Edits to an antibody Fv modelled against YabP

The target was the sporulation protein YabP from Bacillota: MNDDLANLGQNIILEDRSKLSISGVEQVDNFNENTISLGTVRGGITIKGEDLNISKLNLEDGNVIIDGTINSITYINKEATGGKGGGFLGKMFK

The starting Fv, numbered sequentially along its heavy (H:) and light (L:) chains, was: VH: DVQLQESGPSLVKPSQTLSLTCSVTGDSITSGAWSWIRKFPGNRLEYMGYVLSDGYGDYNPSLKSRISITRDTSKNQYYLDLNSVTTEDTATYYCANGGLRYWGQGTLVTVSA VL: DIVLTQSPATLSVTPGNSVSLSCRASQSIENLLHWYQQKSHESPRLLIKAASTLLSGIPSRFSGSGSGTDFTLSINSVETEDFGMYFCQQNLQNIKTFGGGTKLEIK

Folding the sequences together gives this model.
Amino acid sequence: MNDDLANLGQNIILEDRSKLSISGVEQVDNFNENTISLGTVRGGITIKGEDLNISKLNLEDGNVIIDGTINSITYINKEATGGKGGGFLGKMFK
Amino acid sequence: DVQLQESGPSLVKPSQTLSLTCSVTGDSITSGAWSWIRKFPGNRLEYMGYVLSDGYGDYNPSLKSRISITRDTSKNQYYLDLNSVTTEDTATYYCANGGLRYWGQGTLVTVSA
Amino acid sequence: DIVLTQSPATLSVTPGNSVSLSCRASQSIENLLHWYQQKSHESPRLLIKAASTLLSGIPSRFSGSGSGTDFTLSINSVETEDFGMYFCQQNLQNIKTFGGGTKLEIK
Repeated sequence: MNDDLANLGQNIILEDRSKLSISGVEQVDNFNENTISLGTVRGGITIKGEDLNISKLNLEDGNVIIDGTINSITYINKEATGGKGGGFLGKMFK
Repeated sequence: DVQLQESGPSLVKPSQTLSLTCSVTGDSITSGAWSWIRKFPGNRLEYMGYVLSDGYGDYNPSLKSRISITRDTSKNQYYLDLNSVTTEDTATYYCANGGLRYWGQGTLVTVSA
Repeated sequence: DIVLTQSPATLSVTPGNSVSLSCRASQSIENLLHWYQQKSHESPRLLIKAASTLLSGIPSRFSGSGSGTDFTLSINSVETEDFGMYFCQQNLQNIKTFGGGTKLEIK
């Protein structure tokens, strides 16, 4: 099951700073016009920007498309389990 | 243009399940998030929760396990189920897109014996 | 929970005058605050997103300002169609919250 995802790696494709495609996404933790936080097979990713919107979401395929002005894409390395955050966010780091 | 329209019963008895449908036209619910909101008598708005295009939903803690928001992408519809209603659930129910830009017209649901 | 406190609860104004409506958040919500108008028997109408971005089709007499915890909706030269309820809404968290509203009514 997970061997095919790991063999595919993860792709991040940004077009014109306005369309961001990400593969290997396992969950969407937070999403608003300024910040989208994702759990992925390569760790957490935080996208910062303006007028952000998730225009495509398929977590079975692990593909997400984000529209808006993209200011930064940051991986978040996690080592702690079960942070103090409310329910759903703890799932992102396990 | 995106249009949303609520449908369902206007009267529900206490202890029953309130079930509403939101029909979406002008956009596909295969993307984004889709929300339910209600307005109580006295003009208080409460965000109830959302469903993502893959079926994952998250809900206002005040509604806990009483609420379920689901979708049917083949019909371009999403649904609200609110279990074990009481008279305090009497409200106007709205569906809206995830950004709360586009709202349905609202449907008044009265919970009474 | 992020609590939004709107003041005043009711604001009476003569058409042609200007008003300001306040929304205060219990914690910083960055600029992620939306303003809605709701007239009798209508659905909420988004006026301003992200504290200050006026939506297309909304009259320029509406404006928004603020960030963090303090936000203001301003209406210059109020017109008779502006009377109704005004709500603020935080968009920082996935589960949104609304303020209690301000009723704008004719004096």

All structures and binding effects reported here were predicted by computation, not measured.

Mutant 1. L:L32Y replaced a CDR-L1 leucine that rested against target Asn32 and Asn34. The predicted effect was weaker binding. No reliable complex emerged, so the tyrosine's contacts were unknown. Its larger, rigid ring may not have fitted where leucine did.

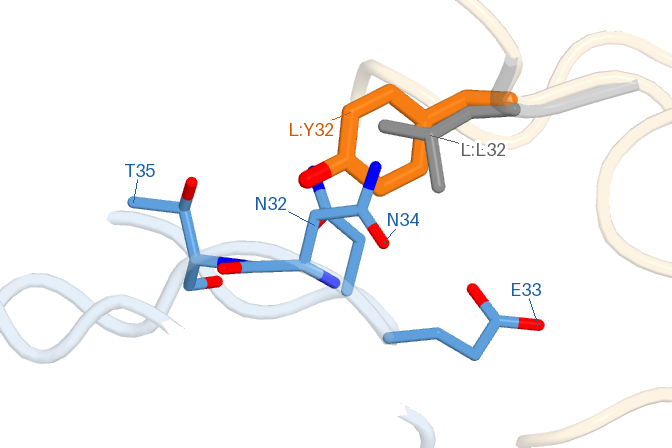
L:L32Y overlaid on the earlier pose near target Asn32, Glu33 and Asn34, with the old side chain gray, the new one orange and target residues blue. Dashes in these pictures mark polar contacts in a single prediction; some don't hold up in repeat predictions, and the text doesn't count them.

Mutant 2. H:Y50E and H:S53T changed CDR-H2, where H:Tyr50 lay against target Phe31 and H:Ser53 hydrogen-bonded to the backbone of target Leu57. The predicted affinity trailed that of the running best. The binding mode was uncertain. A carboxylate would be a poor partner for a phenyl ring, although threonine's added methyl could also have interfered.

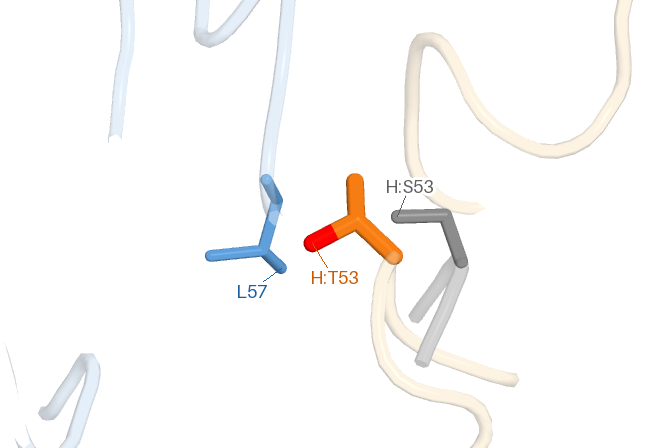
H:S53T overlaid on the earlier pose beside target Leu57.

Mutant 3. L:N91Q and L:N94G altered CDR-L3. L:Asn91 hydrogen-bonded to target Glu33, while L:Asn94 bonded to the backbone of target Asp29 and Phe31 and leaned on the latter. With both edits applied, binding was predicted to go down. The Fv could not be placed with confidence. Glycine removed a side chain suited to backbone hydrogen bonding, and glutamine may have been too long, but their effects were not separated.

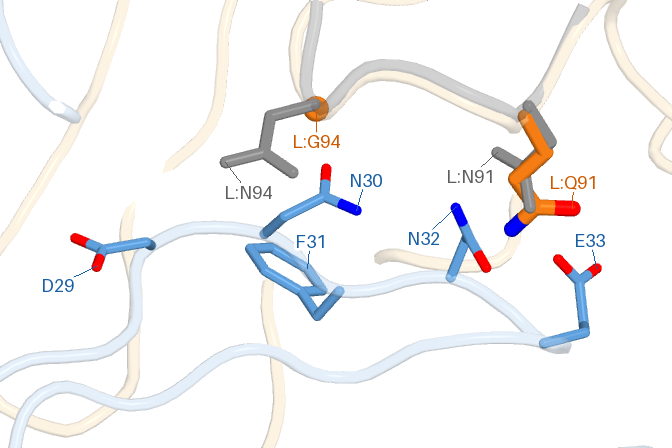
L:N91Q and L:N94G overlaid on the earlier pose along target Asp29 to Glu33.

Mutant 4. H:R101K exchanged a CDR-H3 arginine that had no consistent target contact. In this variant, the modelled association was about as strong as in the running best, and the edit was not kept. Lysine also stayed clear of the target, although L:Leu32 gained contact with target Glu33. Retaining the charge away from the interface probably changed little.

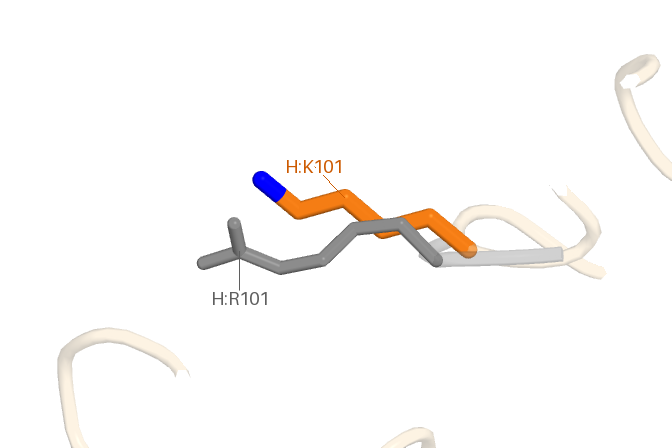
H:R101K, with no target residue close enough to be drawn.

Mutant 5. H:D54E lengthened a CDR-H2 aspartate that sat against target Leu59. The variant was expected to bind less tightly than the running best. Its contacts could not be assigned reliably. Since the charge was unchanged, the extra length or flexibility was the likelier cause.

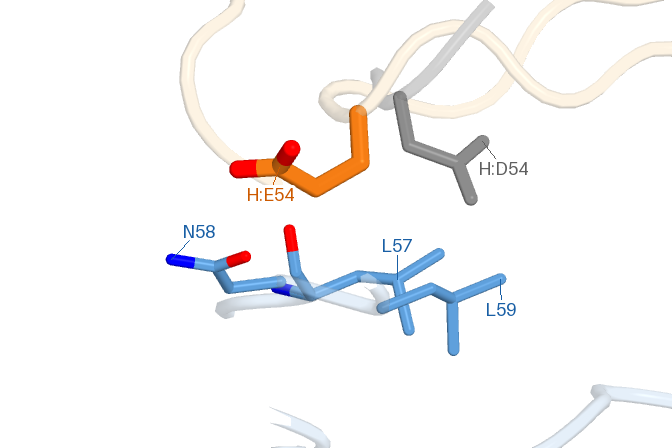
H:D54E near target Leu57, Asn58 and Leu59.

Mutant 6. L:N31Q extended a CDR-L1 asparagine that hydrogen-bonded to target Asn34. Against the target, the variant was predicted to perform worse than the running best. No dependable arrangement was found. An additional methylene may have carried the amide beyond its partner.

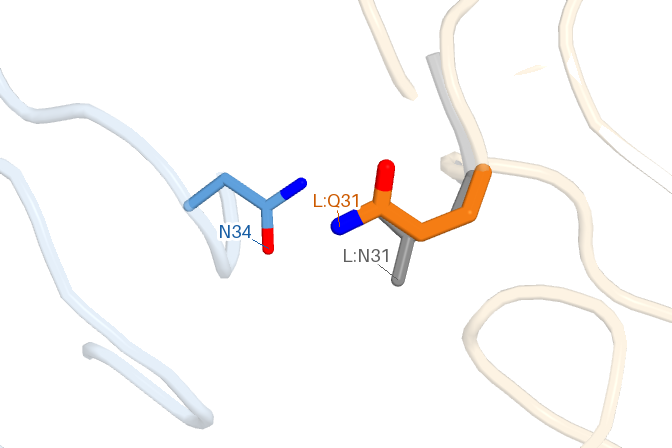
L:N31Q overlaid on the earlier pose beside target Asn34.

Mutant 7. H:D54A shortened the residue touching target Leu59, and L:H34L replaced a CDR-L1 histidine that hydrogen-bonded to target Glu33. The expected effect of the pair was weaker binding. The complex was poorly defined. Neither new side chain could form hydrogen bonds, and leucine would have deprived Glu33 of a polar partner, but either edit could have been responsible.

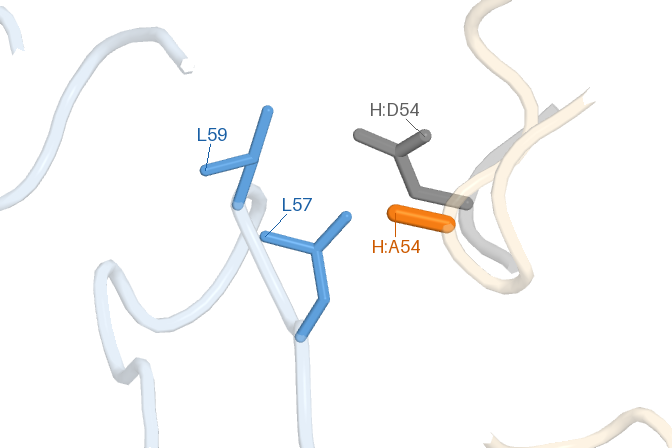
H:D54A overlaid on the earlier pose near target Leu57 and Leu59.

Mutant 8. L:N91S shortened the CDR-L3 residue that hydrogen-bonded to target Glu33. The computed affinity exceeded that of the running best, and the edit was carried forward. Serine kept the hydrogen bond and L:Leu32 came to rest on Glu33, while H:Leu52 lost contact with target Phe31. A compact donor probably let the acid settle closer to the light chain, consistent with the decline in mutant 3, which included the longer glutamine.

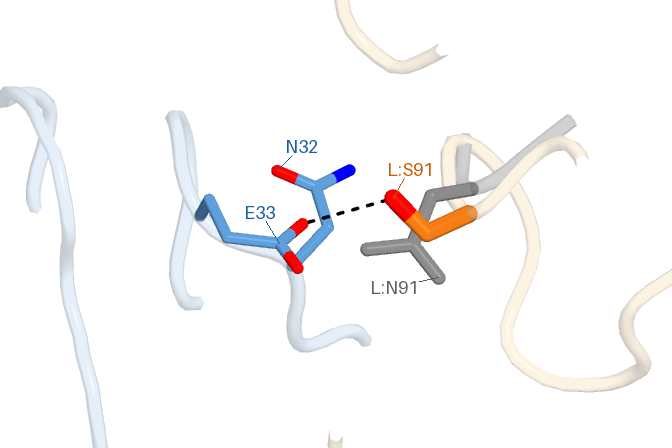
L:N91S beside target Asn32 and Glu33.

Mutant 9. H:G55R added a long cationic side chain at a CDR-H2 glycine that made no lasting target contact. With this edit, binding was predicted to go up sharply, and the mutant became the running best. Arginine formed a salt bridge with target Glu60 and lay against it and target Lys94. The Fv also shifted: H:Thr30 hydrogen-bonded to target Lys56, H:Gly32 paired backbone to backbone with target Ser55, and H:Leu52 met target Ile54. Contacts were lost between H:Ala33 and target Phe31 and between H:Asp54 and target Leu59, as was the hydrogen bond from H:Ser53 to target Leu57. The gain may have reflected the arginine's reach and this reseating as much as its charge.

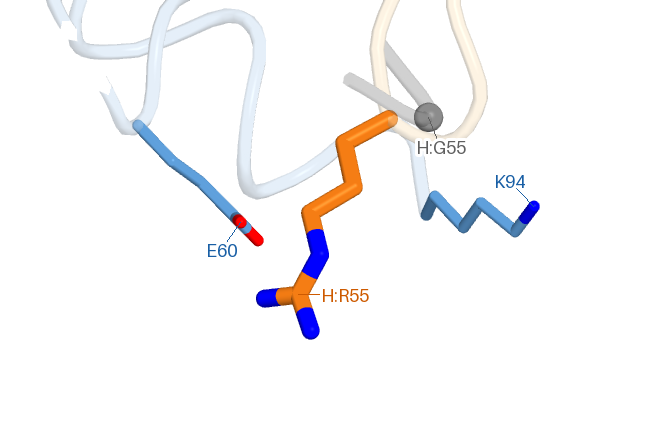
H:G55R with target Glu60 and Lys94.

Mutant 10. H:L52T and H:Y59I changed CDR-H2, where H:Leu52 now nestled against target Phe31, Ile54 and Leu57, and H:Tyr59 touched target Phe93. The modelled association was far weaker than in the running best. Threonine only grazed Leu57, and isoleucine found no stable partner. The Fv moved, losing the hydrogen bonds to target Ser55 and Lys56 and the packing of H:Ser53 against Leu57. A small polar residue probably covered this hydrophobic patch poorly, although the lost aromatic contact may have contributed.

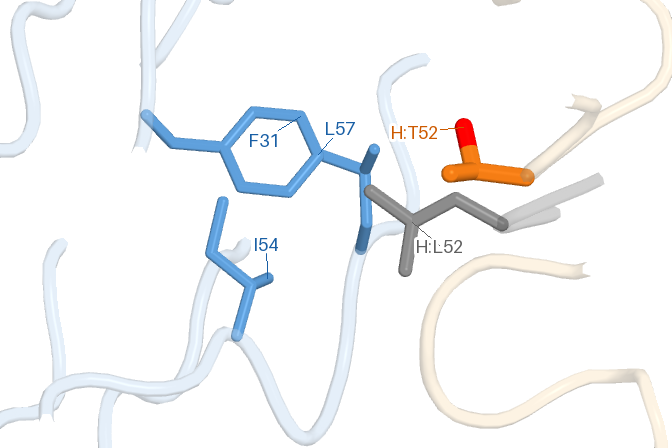
H:L52T facing target Phe31, Ile54 and Leu57.

Mutant 11. H:A33Y enlarged a CDR-H1 alanine that brushed target Ile54, and L:E30S shortened a CDR-L1 glutamate that hydrogen-bonded to target Asn34. The variant was expected to bind much less tightly than the running best. Tyrosine reached target Phe31, but serine scarcely met Asn34. H:Thr30 lost its bond to target Lys56, and H:Arg55 left target Lys94. The new aromatic contact apparently did not offset these losses, which could have stemmed from either edit.

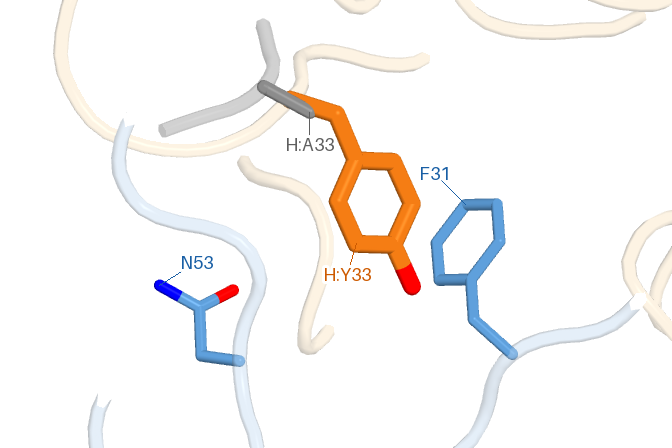
H:A33Y near target Phe31 and Asn53.

Mutant 12. H:R55D reversed the charge of the residue touching target Glu60 and Lys94, and L:L32Y replaced the leucine lying across target Asn32, Glu33 and Asn34. The variant was predicted to perform far worse than the running best. It yielded no trustworthy complex. Aspartate could have repelled Glu60, but L:L32Y had been unfavorable alone, so the cost of the reversal remained unknown.

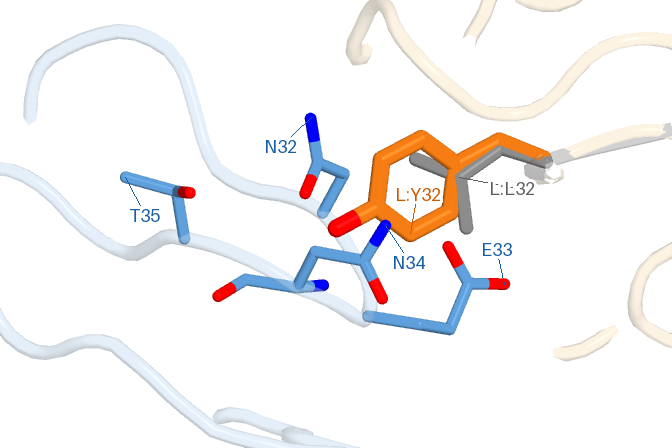
L:L32Y overlaid on the earlier pose beside target Asn32 to Thr35.

Mutant 13. L:E30W put an indole in place of the glutamate that hydrogen-bonded to target Asn34. The predicted effect was much weaker binding. The orientation of the Fv was unresolved. Tryptophan could not accept a hydrogen bond as the carboxylate could, and its bulk may have suited this polar loop poorly. Mutant 11 had also lost this bond.

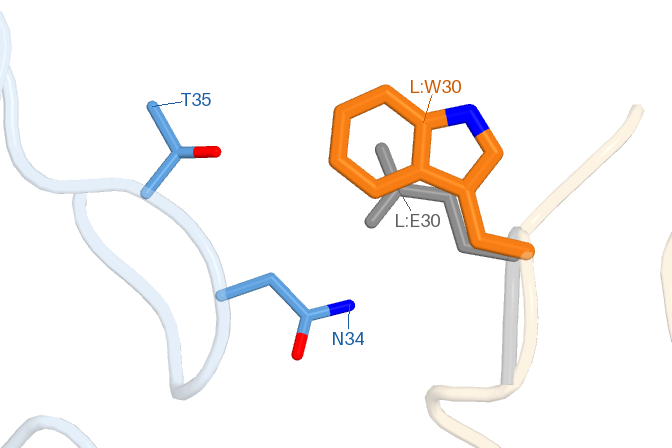
L:E30W overlaid on the earlier pose near target Asn34 and Thr35.

Mutant 14. H:Y50L replaced the tyrosine against target Phe31, and H:G99Q added a side chain at a CDR-H3 glycine with no regular target contact. The computed affinity exceeded that of the running best, and both edits were kept. Leucine maintained the Phe31 contact, glutamine lightly touched target Asn53, and H:Tyr56 parted from target Leu59. Together with mutant 2, this suggested that H:50 needed nonpolar surface rather than a ring, although neither edit could be credited alone.

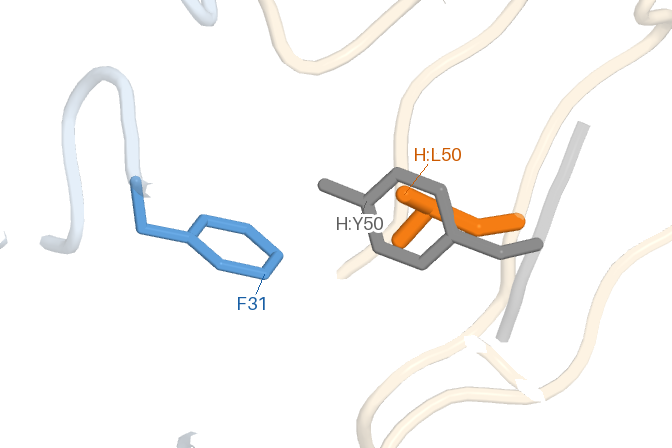
H:Y50L against target Phe31.

Mutant 15. H:Y56Q and H:G57P changed CDR-H2. H:Tyr56 hydrogen-bonded to the backbone of target Val28 and Asp29 and rested on target Val28 and Leu57, while H:Gly57 skimmed target Phe93. With both edits applied, binding was predicted to go up, and they were retained. Neither new residue held a target contact, but the Fv shifted. H:Ser53 regained its bond to the Leu57 backbone, and H:Asp54 met target Asn58 and bonded to the backbone of target Leu59. H:Arg55 gave up its salt bridge with target Glu60 and took over the tyrosine's contacts. The benefit was probably indirect, with proline perhaps restraining the loop and the tyrosine's removal making room for arginine.

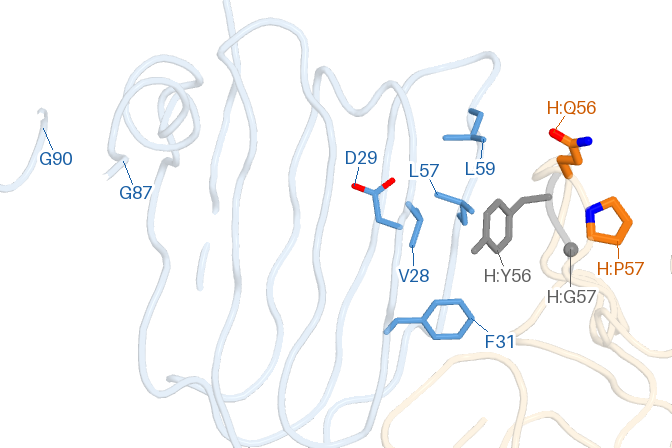
H:Y56Q and H:G57P near target Val28, Asp29, Phe31, Leu57 and Leu59.

Mutant 15 was the best design overall, with a confidently modelled interface and far stronger predicted binding than the start. It carried L:N91S, H:Y50L, H:G55R, H:Y56Q, H:G57P and H:G99Q.

Its sequence was: VH: DVQLQESGPSLVKPSQTLSLTCSVTGDSITSGAWSWIRKFPGNRLEYMGLVLSDRQPDYNPSLKSRISITRDTSKNQYYLDLNSVTTEDTATYYCANGQLRYWGQGTLVTVSA VL: DIVLTQSPATLSVTPGNSVSLSCRASQSIENLLHWYQQKSHESPRLLIKAASTLLSGIPSRFSGSGSGTDFTLSINSVETEDFGMYFCQQSLQNIKTFGGGTKLEIK

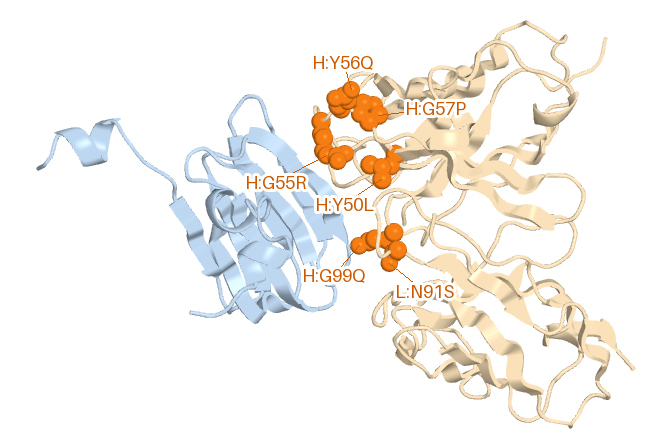
The final complex, with the target pale blue, the binder pale orange and side chains that differ from the start shown as orange spheres.

For the heavy chain, the predictions favored nonpolar cover of target Phe31, Ile54 and Leu57, supplied by leucines at H:50 and H:52, surrounded by hydrogen bonds to the target backbone. H:Gly32 bonded to Ser55, H:Ser53 to Leu57, and H:Asp54 to Leu59 and Glu60. H:Arg55 offered a long side chain that both touched Val28, Leu57 and Leu59 and bonded to the backbone of Val28 and Asp29; its salt bridge appeared dispensable. H:Gln99 added a hydrogen bond to target Asn53.

For the light chain, the predictions favored polar groups of matching length: L:Glu30 and L:Asn31 for target Asn34, a small donor at L:91 for target Glu33, and L:Asn94 with the L:Leu92 backbone along target Asp29 to Asn32. L:Leu32 covered target Asn32 to Asn34, and L:Lys49 paired with target Asp51. The clearest changes to avoid were bulky aromatics at L:30 or L:32 and longer side chains at L:31 or H:54. Polar replacements at H:50 or H:52 also appeared unfavorable, although they were tested only alongside other edits.